Interviewer: We have a 77-residue minibinder against the BRCT domain of zebrafish chromodomain-helicase-DNA-binding protein 1-like.

The target sequence: GLADFMRGVHVYFYNMAATEKKKLTRYLITYDGDEEDLMSSHVTHIVGEVESPVHKQELQDLLHQYPQALLVKKNWLESCFASQRKVSVSKYVI

The starting design: ETKEEVLRKIRKLKSIIYNDPDLTDEEIIMFAARIVVLGKRYDKAQGEKVSEAEQKRGDEDAKEEIEEILEEFEEEN

The predicted pose of the binder on its target:
């Protein structure tokens, strides 16, 4: 059977290189997750990097507006794909 | 999950196959397998149409679209 361990995971990518976003999106969708082009209440996880005070402020504003979303490092997705299961976010929450 | 949400996932997979020239044969096979699974999930998903007749027409259109996607994949491989 086809693995579906990312079912229910809706990712909004923040500040991610196009090639890397494309690769992660391919695996995310393969395992039944989804990628969201726009931030919304459907997003469960914001995946990205904080490289400046402007990025930090933007992400803080998003998290205030969408408090149900979790901000996580891309390594969370990579770990899920490598282990073929939805691993705990706790080590990857920013 | 609604029928429209399932169909959107199918269309996203098609878009990736068409627009990403670096997909491996393995990845294409996995995407095709996911499309087949999503087609079955579409049949069970909650419809958004007002009437039974409208839903049936929508279902027939969606199935044709899904079959066309899978046929294009098979013809290219």
């Amino acid at each position: 059977g086809l693995a579906d361990f990312m079912r229910g995971v809706h990712v909004y990518f923040y500040n991610m290189a196009a090639t890397e976003k494309k690769k992660l999106t391919r695996y995310l969708i393969t395992y039944d997750g989804d990628e969201e082009d726009l931030m919304s209440s459907h997003v469960t996880h914001i995946v990205g990097e904080v490289e400046s005070p402007v990025h930090k402020q933007e992400l803080q504003d998003l998290l205030h507006q969408y408090p149900q979303a979790l901000l996580v490092k891309k390594n969370w997705l990579e770990s899920c794909f490598a282990s073929q299961r939805k691993v705990s976010v706790s080590k990857y929450v920013i | 999950e609604t029928k429209e949400e399932v169909l959107r996932k199918i269309r996203k997979l098609k878009s990736i196959i068409y627009n990403d020239p670096d997909l491996t044969d393995e990845e294409i096979i996995m995407f095709a397998a996911r499309i087949v699974v999503l087609g079955k999930r579409y049949d069970k998903a909650q419809g958004e149409k007002v009437s039974e007749a409208e839903q049936k027409r929508g279902d027939e259109d969606a199935k044709e679209e899904i079959e066309e996607i899978l046929e294009e994949f098979e013809e290219e491989n």

How does it sit?

Designer: The structures and outcomes here are all computed, not measured. The binder's first two helices and their connecting loop lie against a target helix and the acidic stretch after it. Binder Leu13, Ile16, Met30 and Phe31 cover target Arg26, Ile29 and Thr30. Binder Lys9, Lys12 and Arg41 pair with target carboxylates, Asp20 and Glu27 pair with target Arg26, and Arg34 hydrogen-bonds to the target backbone.

Interviewer: What happens to affinity when E1L is introduced?

Designer: Predicted affinity falls. Binder Glu1, at the chain's tip, only grazes target Arg7, and with leucine no reliable pose emerges. So faint a contact hardly explains the loss. Glu1 stays.

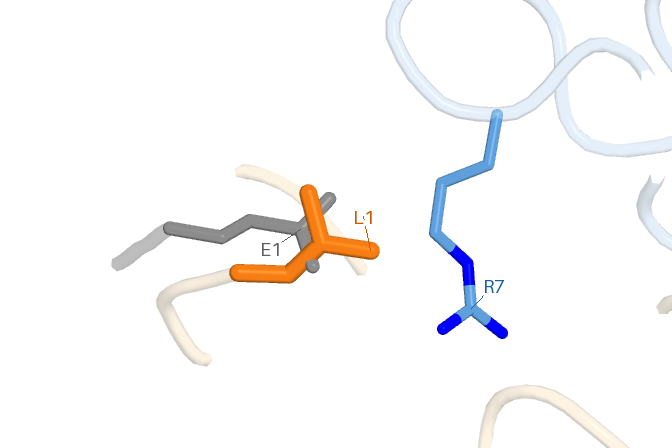
E1L beside target Arg7, with the old side chain gray, the new one orange and target residues blue. Each close-up shows one of several predicted models, with close polar atoms joined by dashes; some don't hold up in repeat predictions, and the text doesn't count them.

Interviewer: How does the candidate with E5R, V6T and K56G compare with the starting design?

Designer: It outperforms it in the predictions and becomes the current lead. In helix 1, Glu5 had no lasting contact, whereas Arg5 forms salt bridges with target Asp34 and Glu36 and a hydrogen bond to His10. Positions 6 and 56 stay unengaged. Elsewhere, binder Lys12 loses its bridge to target Asp34, and binder Glu27 its bridge to Arg26. Reversing a charge beside an acidic patch plausibly helps, but the three mutations share the credit.

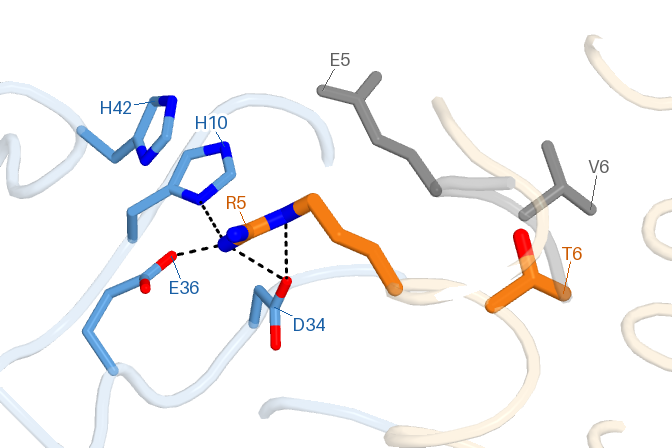
E5R and V6T with target His10, Asp34, Glu36 and His42.

Interviewer: Does M30L bring about stronger binding than the current lead's?

Designer: Yes, stronger binding is predicted, so it is kept. Met30, in helix 2, lay against target Tyr27, Thr30 and Tyr31, while Leu30 here touches only Thr30. The contacts don't explain the gain, though a less flexible side chain may cost less to hold in place.

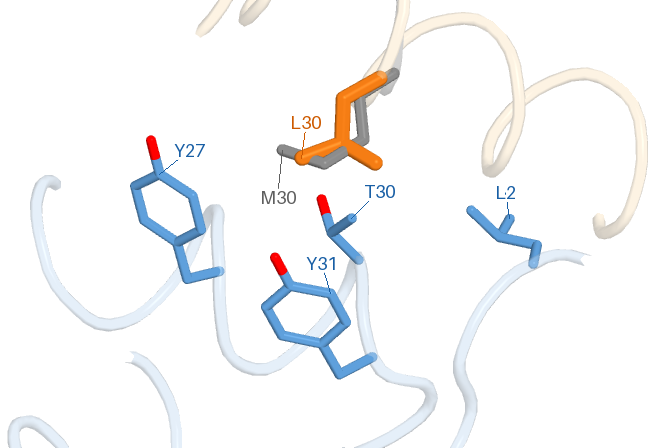
M30L with target Leu2, Tyr27, Thr30 and Tyr31.

Interviewer: What does K9M do to affinity?

Designer: Modelled affinity falls. Methionine preserves this helix 1 lysine's packing against target Ile29 and Asp34, but loses its salt bridge to Asp32 and its hydrogen bond to the Gly33 backbone. That suggests the charged tip matters here, and Lys9 stays.

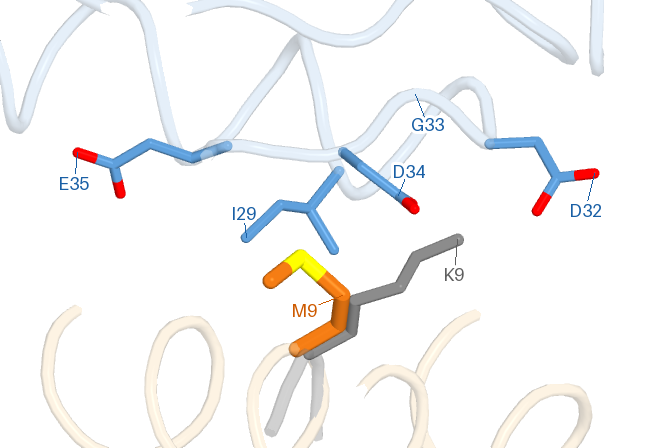
K9M with target Ile29 and Asp32 through Glu35.

Interviewer: How does the I16G candidate compare?

Designer: It outperforms the current lead in predicted affinity and replaces it. Ile16, in helix 1, rested on target Thr25 and Arg26, and glycine merely brushes Arg26. Binder Asp20 now packs against that arginine, while Lys9 switches its salt bridge from target Asp32 to Asp34 and Arg8 loses its bridges to Asp34 and Glu36. Removing bulk may let the binder settle better around Arg26, even though glycine usually destabilizes helices.

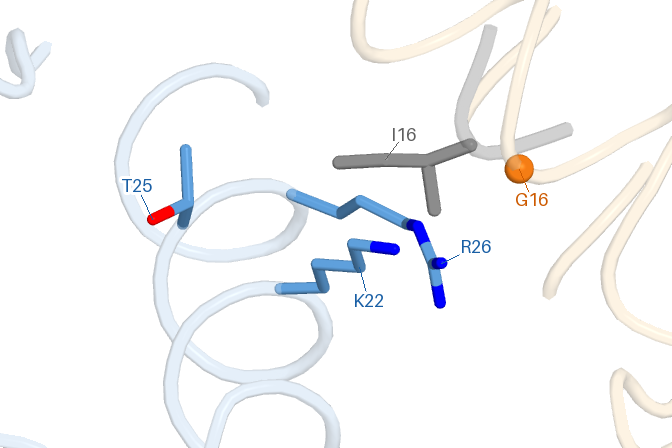
I16G with target Lys22, Thr25 and Arg26.

Interviewer: Do K12V and D22S together strengthen binding?

Designer: Yes, stronger binding is expected, and both carry forward. Val12 keeps helix 1 against target Ile29 but gives up the lysine's bridges to Glu35 and Asp37, while binder Arg8 picks up Glu35. In the loop, Asp22 had no lasting contact and Ser22 skims target Lys23. Valine is a natural partner for isoleucine, but neither mutation is isolated.

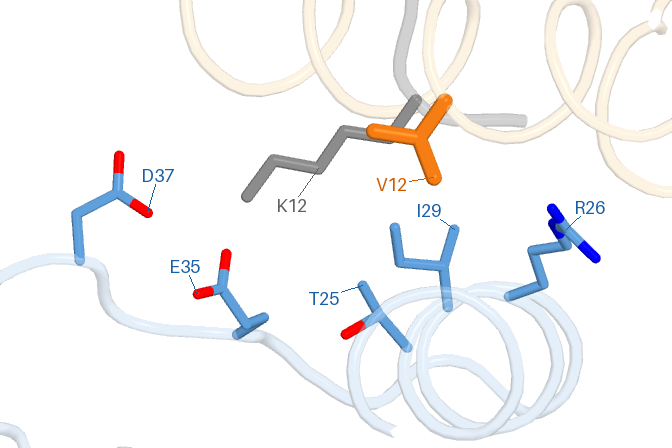
K12V with target Thr25, Arg26, Ile29, Glu35 and Asp37.

Interviewer: What happens with T2S, K3A and A62V?

Designer: Predicted affinity holds steady. The first two sit in helix 1 and the third in helix 3, and none engages the target before or after. They are not kept.

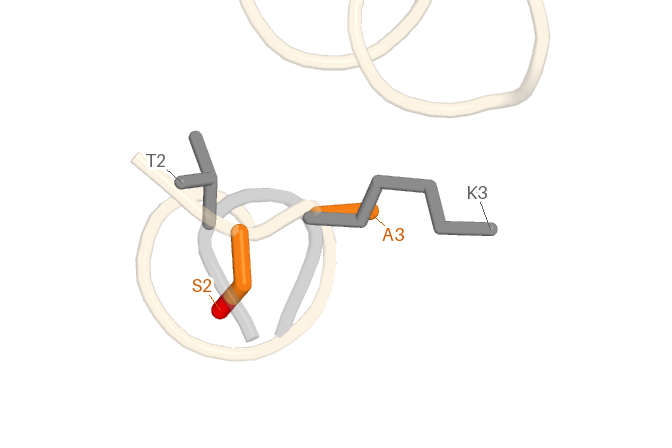
T2S and K3A, with no target residue near enough to draw.

Interviewer: How does the candidate with R8A, S15D and L23V compare?

Designer: It closely matches the current lead in the predictions and is set aside. In helix 1, Ala8 loses the arginine's bridges to target Glu35 and Asp37 and its hydrogen bond to the Glu35 backbone. Asp15 grazes target Lys22 and Arg26, where serine made no steady contact, and loop position 23 brushes Arg26 either way. Arg8's bridges may be dispensable, as exposed ones often are, or the other mutations may compensate.

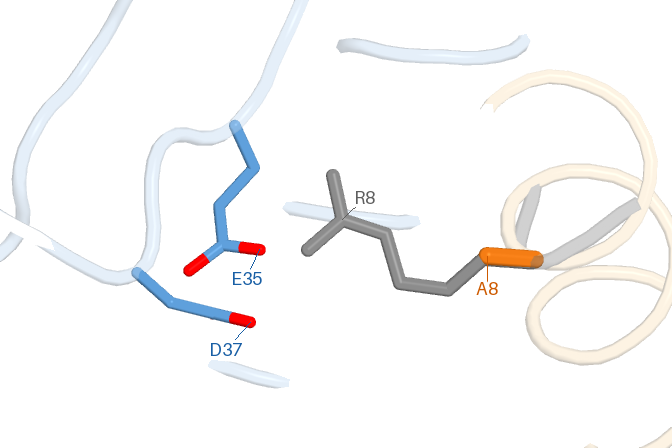
R8A with target Glu35 and Asp37.

Interviewer: Does E74A bring about stronger binding?

Designer: No, computed binding matches the current lead. Neither glutamate nor alanine engages the target from this spot in helix 3, and Glu74 stays.

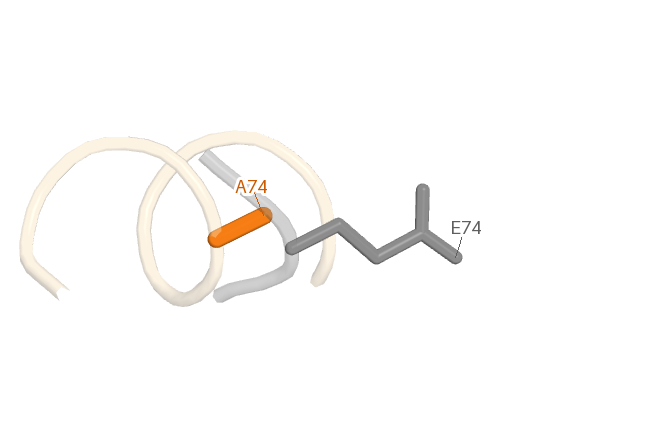
E74A, with no target residue near enough to draw.

Interviewer: What happens to affinity with E68V?

Designer: It holds steady in the model. This helix 3 position also lacks a target partner, so the hydrophobic valine finds nothing there to cover. It is not adopted.

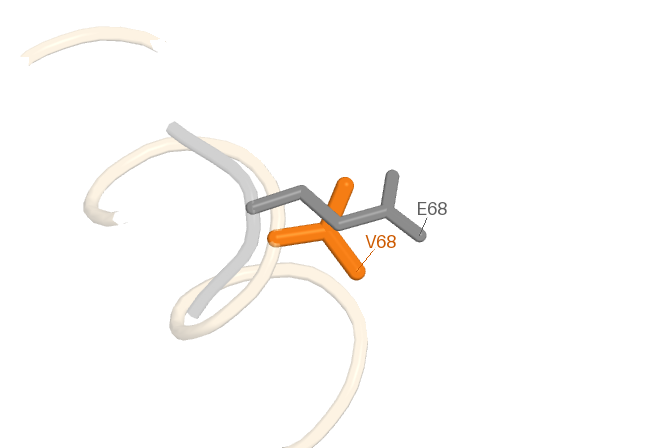
E68V, with no target residue in range.

Interviewer: How does the R34L candidate compare?

Designer: It falls far short in predicted affinity. From helix 2, Arg34 packs against target Leu2 and Thr30, hydrogen-bonds to the backbones of Ala3 and Thr30, and pairs with Asp32. Leucine cannot supply those polar interactions, and no reliable pose emerges. The arginine appears to be an anchor, and it stays.

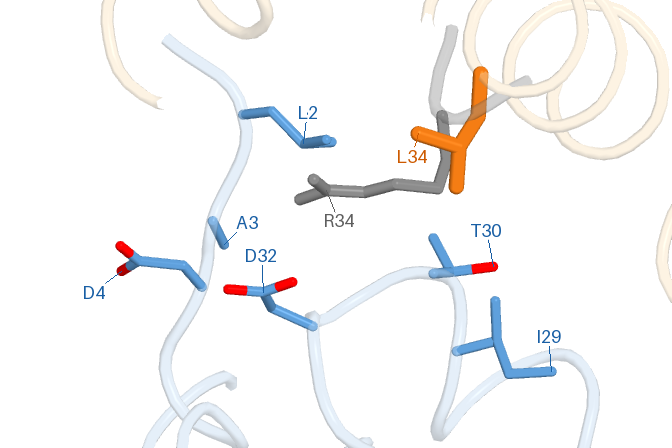
R34L with target Leu2, Ala3, Asp4, Ile29, Thr30 and Asp32.

Interviewer: Does E75K strengthen binding?

Designer: No, predicted binding is about the same. Neither residue engages the target from the end of helix 3, so the reversed charge has no partner there. The current lead stands.

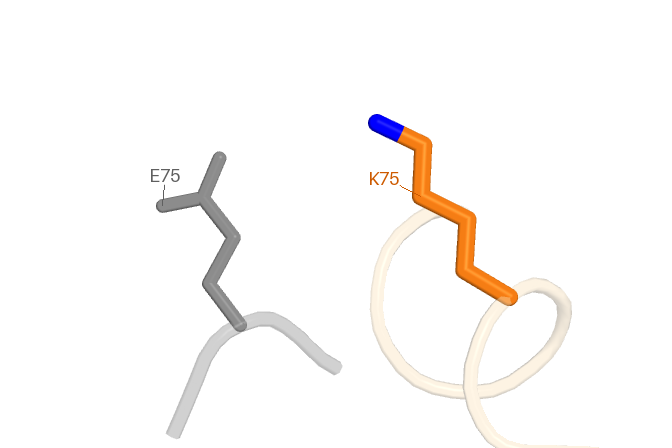
E75K, with the old binder laid onto the new pose and no target residue in range.

Interviewer: What happens when S15D and A33R are introduced?

Designer: Expected affinity holds steady. Asp15 gains only a glancing contact with target Lys22. In helix 2, Arg33 rests on target Leu2 as alanine did, without forming a salt bridge. Neither is kept.

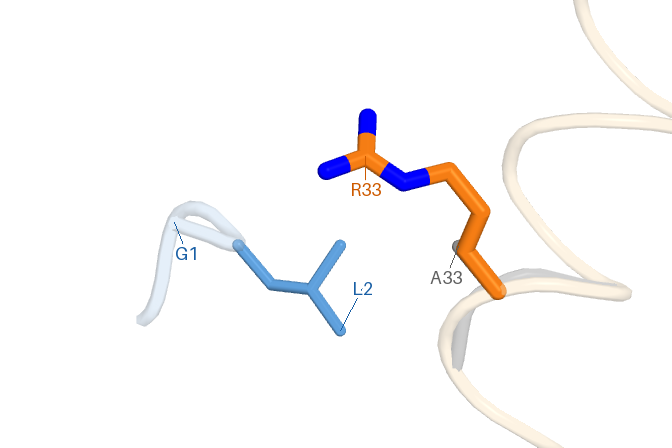
A33R with target Gly1 and Leu2.

Interviewer: How does S15D alone compare?

Designer: It closely matches the current lead in the model. Like serine, aspartate makes no lasting contact here, so the target's basic residues seem too distant for firm pairing. Ser15 stays.

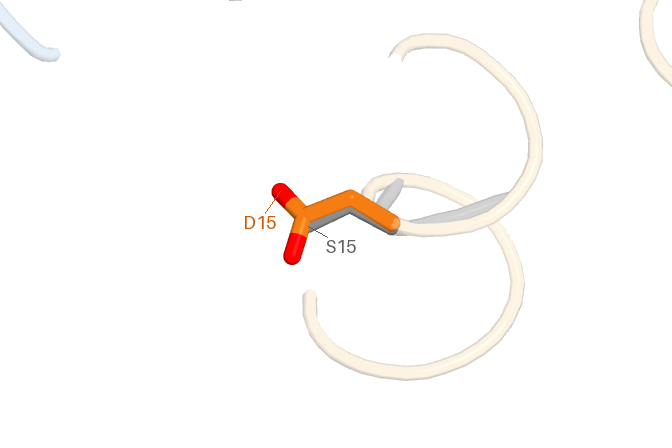
S15D, with no target residue near enough to draw.

Interviewer: Does F73Y bring about stronger binding?

Designer: No, predicted binding matches the current lead. Neither ring engages the target from helix 3, so the added hydroxyl offers the interface nothing. Phe73 stays.

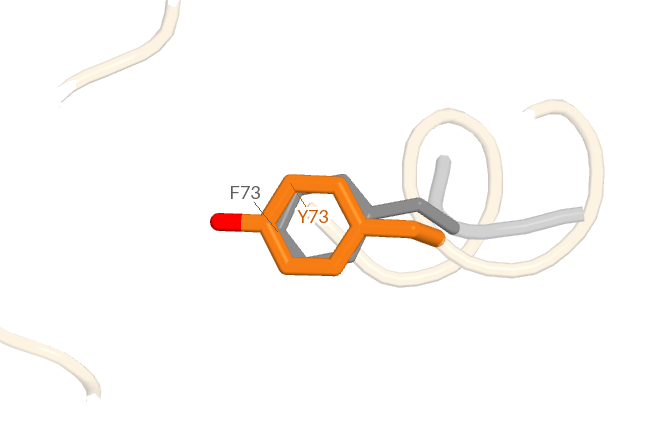
F73Y, with no target residue in range.

Interviewer: What happens to affinity with S22T?

Designer: It is predicted to hold steady. Both small loop residues just skim target Lys23, and the extra methyl adds no contact. Ser22 stays.

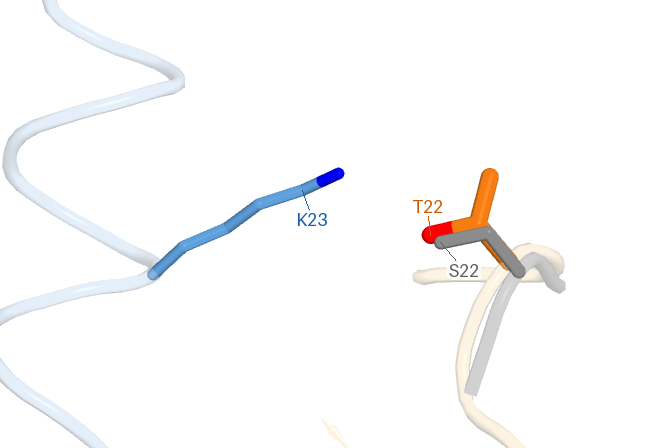
S22T beside target Lys23.

Interviewer: Which design is best overall?

Designer: The one carrying E5R, V6T, K12V, I16G, D22S, M30L and K56G. Its modelled interface is confident, and its predicted binding is far better than at the start.

Its sequence: ETKERTLRKIRVLKSGIYNDPSLTDEEIILFAARIVVLGKRYDKAQGEKVSEAEQGRGDEDAKEEIEEILEEFEEEN

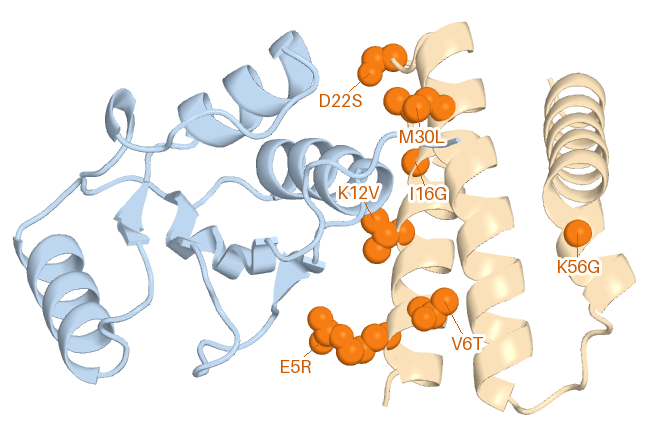
The final complex, with the target pale blue, the binder pale orange and side chains that differ from the start as orange spheres.

Interviewer: So what does this target want from a binder?

Designer: The predictions favor a hydrophobic center with charged partners around it. Binder Val12, Leu13, Leu30 and Phe31 cover the target helix from Arg26 to Tyr31, while Ala33 and Val37 meet target Leu2. Binder Asp20 pairs with target Arg26, and glycine is preferred to isoleucine at nearby position 16.

The target's acidic stretch, Asp32 to Asp37, takes positive side chains at binder positions 5, 8, 9, 34 and 41. The evidence is clearest for Arg34, with its backbone hydrogen bonds, and for Lys9, while Arg8 may be optional. The predictions argue against hydrophobic replacements at 9 and 34, and against leucine at position 1. They give little reason to tune positions 15 and 22 further, or the surface of helix 3.